# A nanobody against a poly-beta-hydroxybutyrate polymerase N-terminal domain-containing protein

A tryptophan lying between the starting nanobody's CDR1 and CDR2 marks this site, a helical surface of aromatic and charged residues on a bacterial poly-beta-hydroxybutyrate polymerase N-terminal domain-containing protein. All structures and outcomes here are computed predictions, with no assay behind them.

Target: MEETGRTDVHSREAWTNWYLAWTSWQIASEGMPEYEVFKRARSPYETLSAREDRPETNGQHSWADLARADTEFQRAWRDWQRASGGMPEFSSYLLALDQWERVAPREPVETGSASD

Starting nanobody, numbered sequentially along its chain: QVQLVESGGGSVQAGGSLRLSCAASGTTFYTFVFGWFRQAPGKEREGVAALNKFTGFRYYADSVKGRFTVSLDNAKNTVYLQMNSLKPEDTALYYCAAAVSSRGDKLDPSSYNYWGQGTQVTVSA

Structure prediction before any mutation:
């Protein structure tokens, strides 16, 4: 690759590798109880998160339901990652994500406090 | 490489609603996270809401939880911010942003690579 243009090619390759690793980890996780819980928790979270209700008494109950669904979905995400320890597909996902993050086009970043 | 154009800003009375849109174009397949930020005069830009398009997680500042909803229409490459129960302190210039990484605080401006020009939201008492 030419020196000045190779960043775009490396970025596209790293992104493709990450996306394939993300997909492979999901496929390899089929049948795992933790992945099944993650999939089941996602639907109510997304349904409640898509609501654009006006602020009324029903809206108050809707926000409490969303907070509960959010908590359950976040826990399911963490549990699936934890249960994936030792899976080659999860190790490959983490490596591919790290490789993408090193080459992704972006502005310089400050230290953050939250992550996926 | 990614261009973001906000729309939907305007003036409303307290208790009202607005829906902001952010049309993304360019190499949008590289984007991981979309975020909404706001900046009032004399204040620092602050994170309002964000969405990771792969995991589906949404992130909200404490000040807007339960009132604002972020969403994405993948087919249109358009990010929305539904703002309900608006308060005068929500008055600000609202920016759409996109990040190419899931690393860092999703509500921290330094985590984001691409920015829109902003749309004004004004909430009267």
């Amino acid at each position: 690759m030419e020196e000045t243009g190779r960043t775009d090619v490396h970025s596209r390759e790293a992104w493709t590798n990450w996306y394939l690793a993300w997909t492979s980890w999901q496929i390899a996780s089929e049948g795992m109880p933790e992945y099944e819980v993650f999939k089941r928790a996602r639907s109510p979270y997304e349904t409640l998160s898509a609501r654009e209700d006006r602020p009324e008494t029903n809206g108050q109950h809707s926000w409490a339901d969303l907070a509960r669904a959010d908590t359950e979905f976040q826990r399911a995400w963490r549990d699936w990652q934890r249960a994936s320890g030792g899976m080659p597909e999860f190790s490959s996902y983490l490596l591919a994500l790290d490789q993408w993050e090193r080459v992704a086009p972006r502005e310089p970043v400050e230290t953050g406090s939250a992550s996926d | 490489q990614v261009q973001l154009v906000e729309s939907g800003g305007g003036s409303v009375q307290a208790g009202g609603s607005l829906r902001l849109s952010c049309a993304a174009s360019g190499t949008t397949f590289y984007t991981f996270v979309f975020g909404w930020f706001r900046q009032a005069p004399g204040k620092e830009r602050e994170g309002v809401a964000a969405l990771n398009k792969f995991t589906g997680f949404r992130y909200y500042a404490d000040s807007v939880k339960g009132r604002f909803t972020v969403s994405l229409d993948n087919a249109k490459n358009t990010v929305y911010l539904q703002m309900n129960s608006l308060k005068p302190e929500d008055t600000a210039l609202y920016y759409c942003a996109a990040a190419v990484s899931s690393r860092g605080d999703k509500l921290d401006p330094s985590s984001y690579n691409y920015w829109g020009q902003g749309t004004q939201v004004t909430v009267s008492a």

That tryptophan is target W15. Each design adds mutations to the current lead, initially the starting nanobody, and is compared with it. Mutations always name binder residues.

## The CDR2 edge and CDR1

The R58Y+D105T mutant should bind far less avidly than the current lead. In CDR2, binder R58 lies against target S49 and hydrogen-bonds through its backbone to target Y45, while binder D105 in CDR3 has no steady contact. The mutant cannot be placed reliably, and either mutation could be responsible.

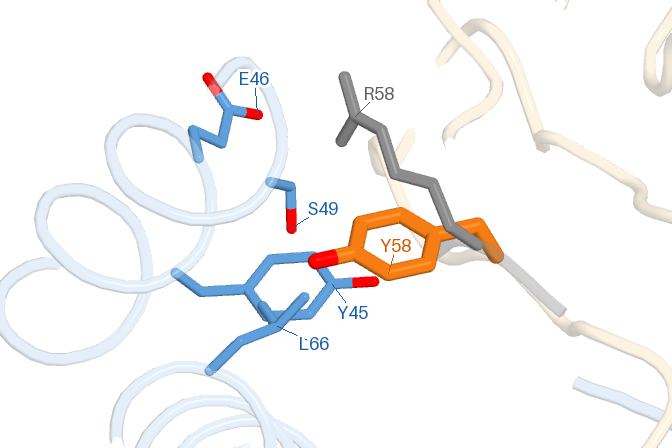
R58Y, laid onto the earlier pose near target Y45, E46 and S49, with the old side chain gray, the new one orange and target residues blue. In every panel, a dashed line is a polar contact in that particular model; a bond that most other predictions lack is treated as absent in the text.

The predicted binding call for F29P+Y30L is a large loss. Binder F29 donates or accepts a backbone hydrogen bond at target W15, and binder Y30 nestles among target S11, R12, W15, W100 and P105. No dependable pose emerges; proline may distort CDR1 just as both rings disappear.

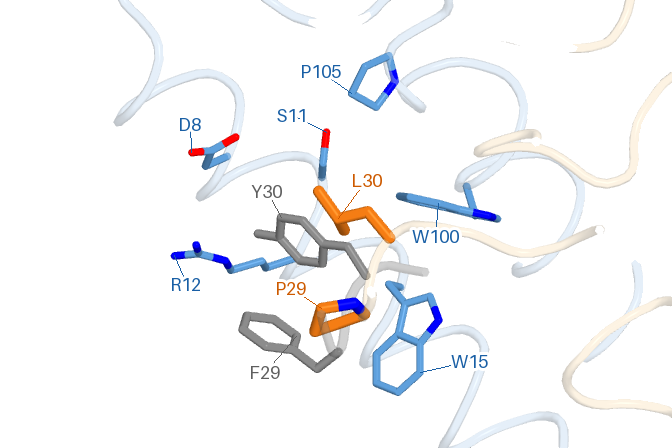
F29P+Y30L beside target R12, W15 and W100.

F29S+Y30D leaves the nanobody a much weaker predicted binder, again without a trustworthy pose. Small polar side chains probably cover the target's tryptophans poorly, and aspartate would be costly to bury there.

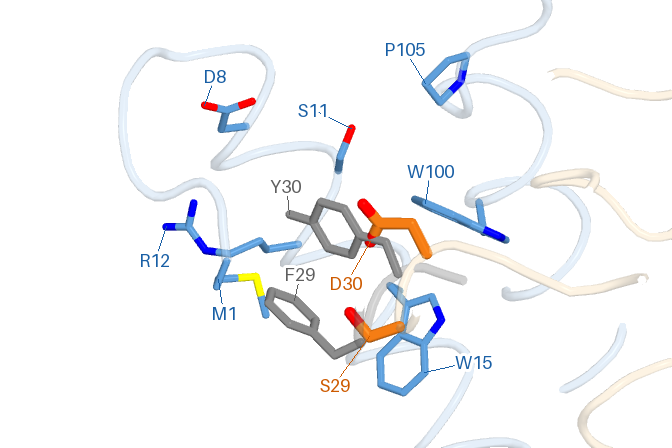
F29S+Y30D near target S11, R12, W15 and W100.

## The aromatic centre and its flanks

Consider F57L+S102F, which is expected to improve binding and becomes the current lead. Binder L57 keeps the phenylalanine's contacts with target F73, Q74 and W77. In CDR3, binder F102 gives up serine's hydrogen bond to target E101 and reaches target W18 and L97, while binder R58 moves its backbone bond from target Y45 to Q74. The added hydrophobic contact plausibly helps, though neither mutation is tested alone.

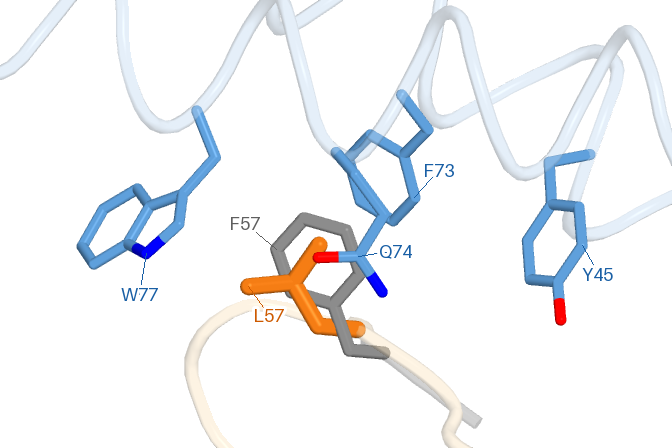
F57L beside target F73, Q74 and W77.

The T55W+S101N mutant should bind much more weakly than the current lead. Binder T55 rests against target W77 with a backbone bond to target R42, and binder S101 hydrogen-bonds to target E101. The new pose is uncertain, but larger side chains may crowd either spot.

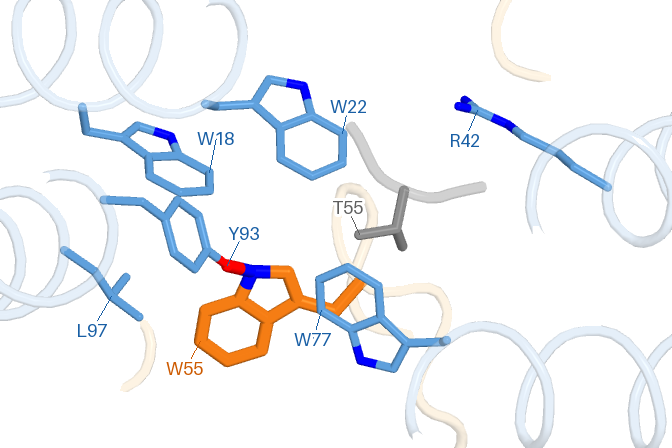
T55W among target W22, R42 and W77.

For Y30K+N113Y, the computed call is a large loss. Binder Y30 covers target W15 and W100 and bonds to the backbone of target D8 and R12, whereas binder N113 only grazes target P105, R106 and E107. With no reliable pose, one guess is that lysine's charge sits badly beside target R12.

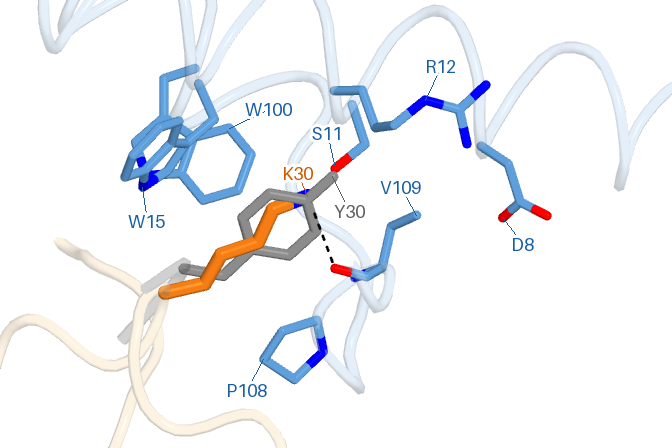
Y30K near target D8, R12, W15 and W100.

F54L+S101P makes a far weaker binder in the model, which finds no convincing placement. Binder F54 sits in a cluster of target rings: W15, W18, Y19 and W22. Leucine may fill it poorly, while proline removes the serine's bond to target E101 and constrains CDR3.

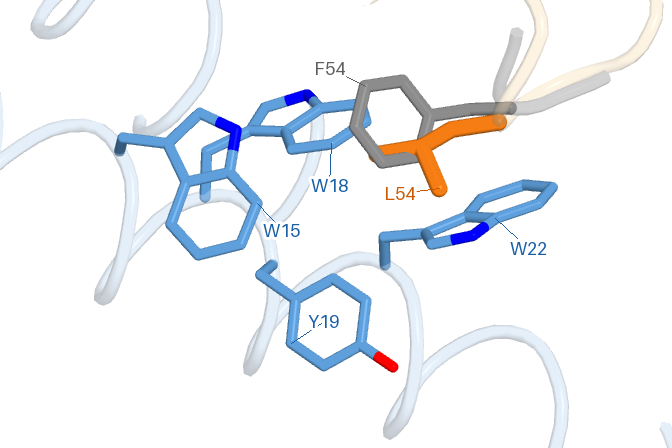
F54L among target W15, W18, Y19 and W22.

Next is F29Y+Y59I, which is predicted to worsen binding. Binder Y29 still touches target W15, but the backbone hydrogen bond is gone. Binder position 59 only brushes target Q74 before and after, so any cost there may come from altered support for CDR2.

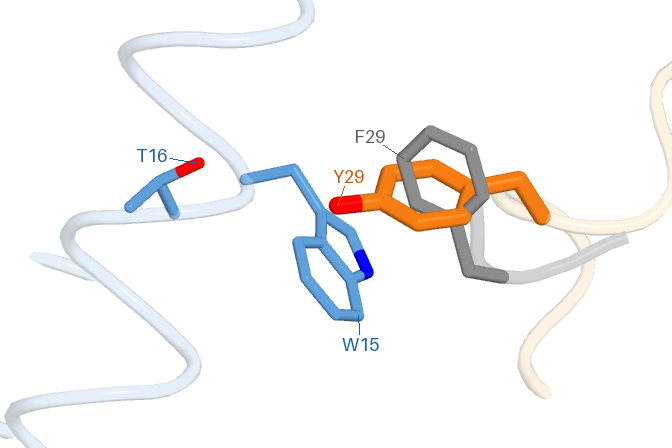
F29Y beside target W15 and T16.

The Y30I+V100I mutant should bind about as well as the current lead, which stays in place. Binder I30 touches target W100 and P105 but loses the tyrosine's other contacts. Binder I100 keeps its backbone bond to target W100 and its contact with A104, and adds target R106. A ring at position 30 thus appears dispensable, at least in this pairing.

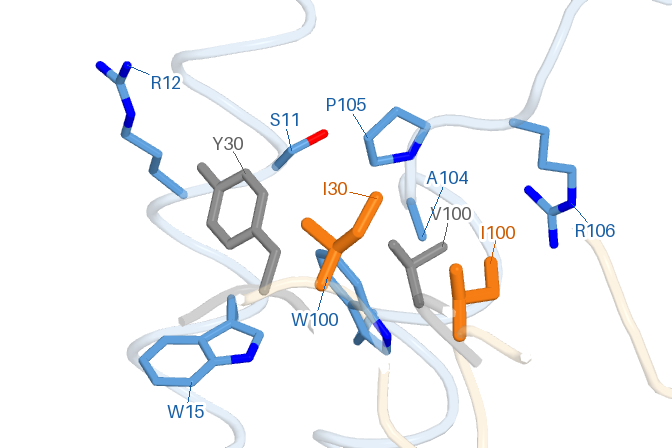
Y30I+V100I around target W100, A104, P105 and R106.

The modelled call for F54Y+S101A is a gain, and both mutations enter the current lead. Binder Y54 stays against target W18, Y19 and W22, loses W15 and makes a backbone bond to target R42. Binder A101 cannot keep serine's bond to target E101, but binder R103 now bonds to that residue through its backbone, and binder F102 reaches target W77. A small residue at 101 may let its neighbours settle closer.

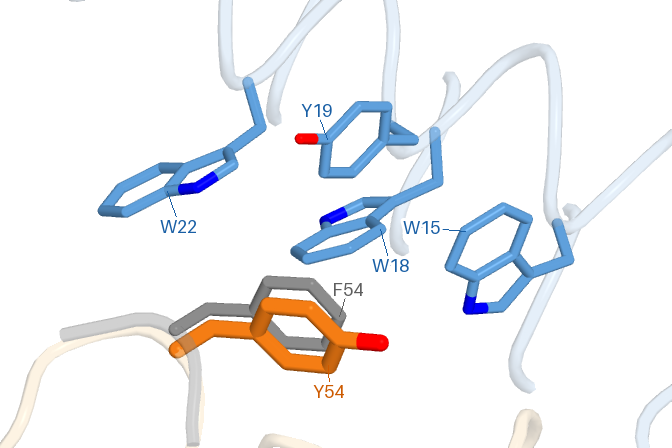
F54Y among target W15, W18, Y19 and W22.

## CDR1 and the CDR3 face

F29I+F102N yields a weaker predicted binder. Binder I29 still touches target W15. Binder N102 keeps the backbone bond to target E101 but loses the ring's contacts with target W18, W77 and L97. Uncovering that hydrophobic patch is a likely cost, although binder Y30 and F32 also lose some contacts.

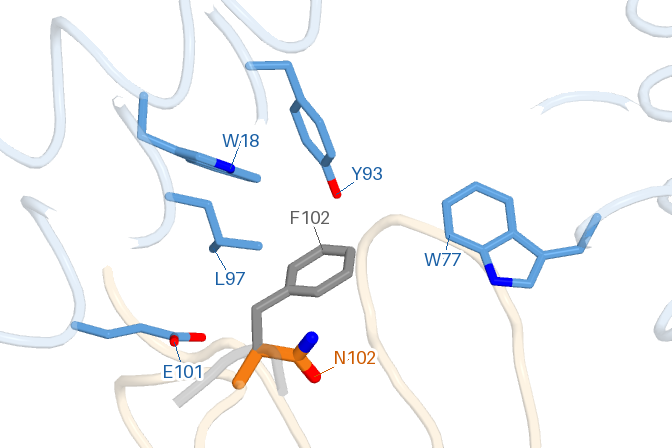
F102N near target W18, W77, L97 and E101.

Take F102Y+Y114V, which is expected to weaken binding. Binder Y102 keeps target L97 and the backbone bond to E101, but no longer meets target W18 or W77, perhaps because the hydroxyl fits poorly there. Binder V114 also loses the tyrosine's glancing contact with target P105.

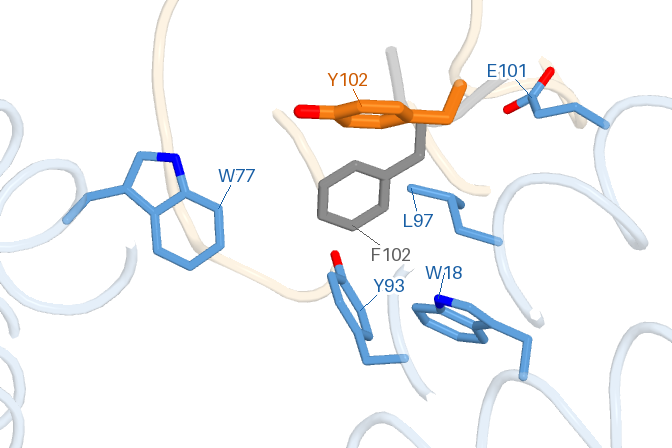
F102Y near target W18, W77, L97 and E101.

The Y30P+R103Y mutant should bind far less avidly than the current lead, and its pose is unresolved. Proline removes the binder ring beside target W15 and W100. Tyrosine cannot replace binder R103's salt bridges to target D98 and E101, so either mutation could be costly.

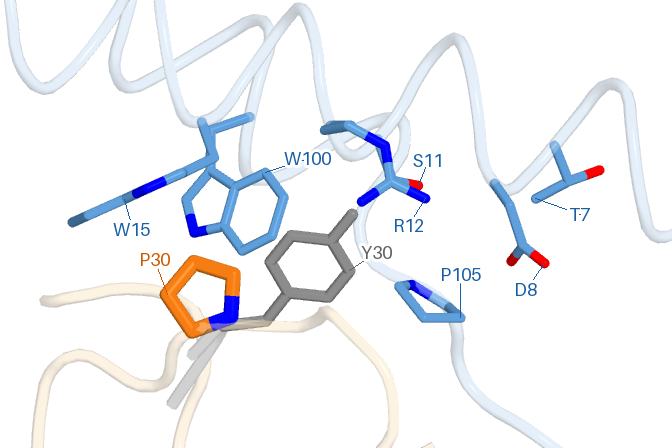
Y30P beside target R12, W15 and W100.

The predicted call for F29Y+V100R is a gain, making it the current lead. Binder R100 keeps valine's backbone bond to target W100, lies along W100 and A104, hydrogen-bonds to target S11 and the A104 backbone, and forms a salt bridge with target E107. Binder Y29 and Y54 each gain a hydrogen bond to target W15, Y29 through its backbone. Since F29Y fared worse alongside Y59I, arginine's reach is the likelier contributor, though it is not isolated.

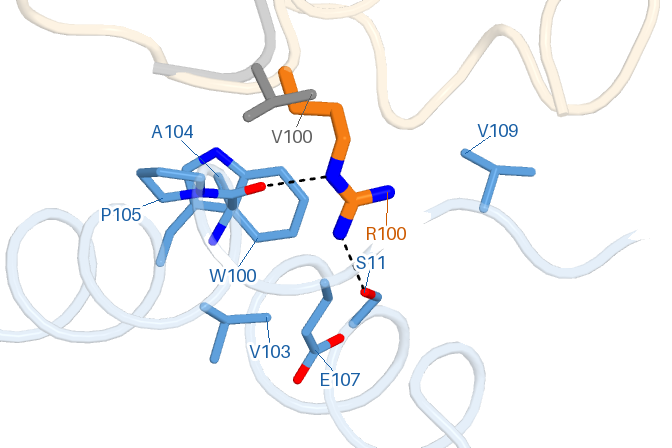
V100R among target S11, W100, A104 and E107.

## The rings around target W18

Y54L+L57F leaves a much weaker binder by prediction, with no credible pose. Leucine removes binder Y54's ring from target W15, W18 and Y19, along with its side-chain hydrogen bond. The starting design accommodates F57 against target F73, Q74 and W77, so suspicion falls on L54, now present in two large losses.

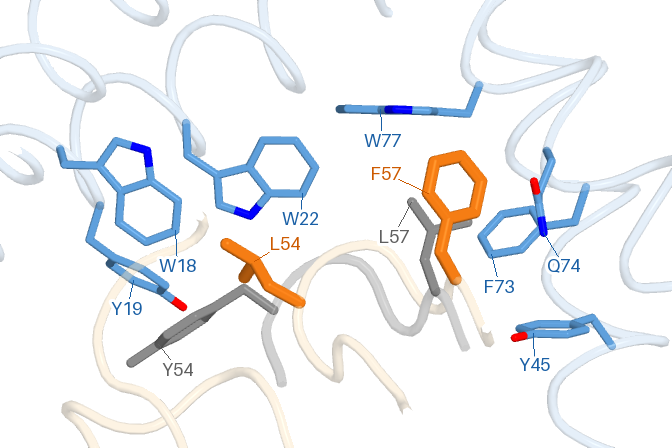
Y54L+L57F near target W18, Y19, F73 and W77.

Consider F32L+G56F, which is predicted to worsen binding greatly. Binder L32 keeps target W15 and W18 but loses W100, and binder F56 presses against target R42 and F73, which glycine only skims. The pose shifts: binder Y30 loses target W100, and binder Y29 and Y54 lose their bonds to target W15. The new bulk may push the loops out of register.

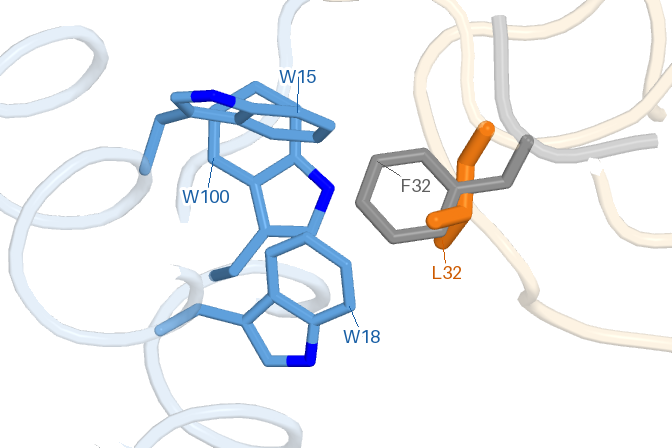
F32L beside target W15, W18 and W100.

## What the target wants

The best design carries F29Y, F54Y, F57L, V100R, S101A and S102F. It is predicted to bind far better than the start, with a confidently modelled interface.

Final sequence: QVQLVESGGGSVQAGGSLRLSCAASGTTYYTFVFGWFRQAPGKEREGVAALNKYTGLRYYADSVKGRFTVSLDNAKNTVYLQMNSLKPEDTALYYCAAARAFRGDKLDPSSYNYWGQGTQVTVSA

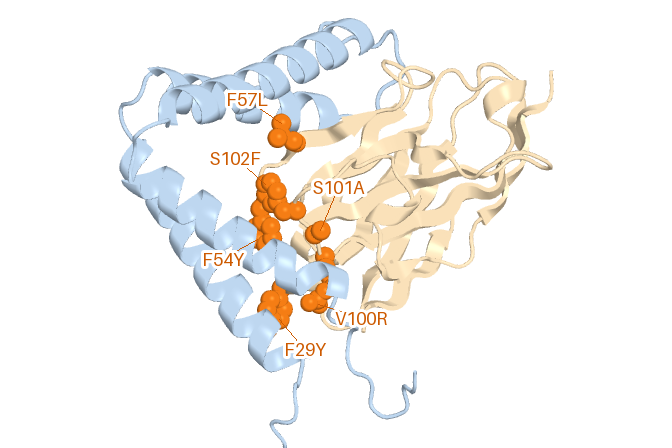
The final complex, target pale blue and binder pale orange, with side chains that differ from the start as orange spheres.

The predictions favor covering the target's tryptophans with well-fitted hydrophobic side chains. That means binder rings at 29, 32 and 54 around target W15 and W18, phenylalanine at 102 against target W18, W77 and L97, and leucine at 57 against target F73 and W77. Binder position 30 suits tyrosine, with isoleucine tolerated alongside V100I. At the acidic rim, they favor binder arginines at 100 and 103, facing target E107 and D98, with a small residue at 101.

They disfavor proline at binder 29, 30 or 101, charge at 30, leucine at 54, large rings at 55 or 56, and asparagine or tyrosine in place of F102. Every mutation is tested with a partner, so these preferences are inferences from pairs.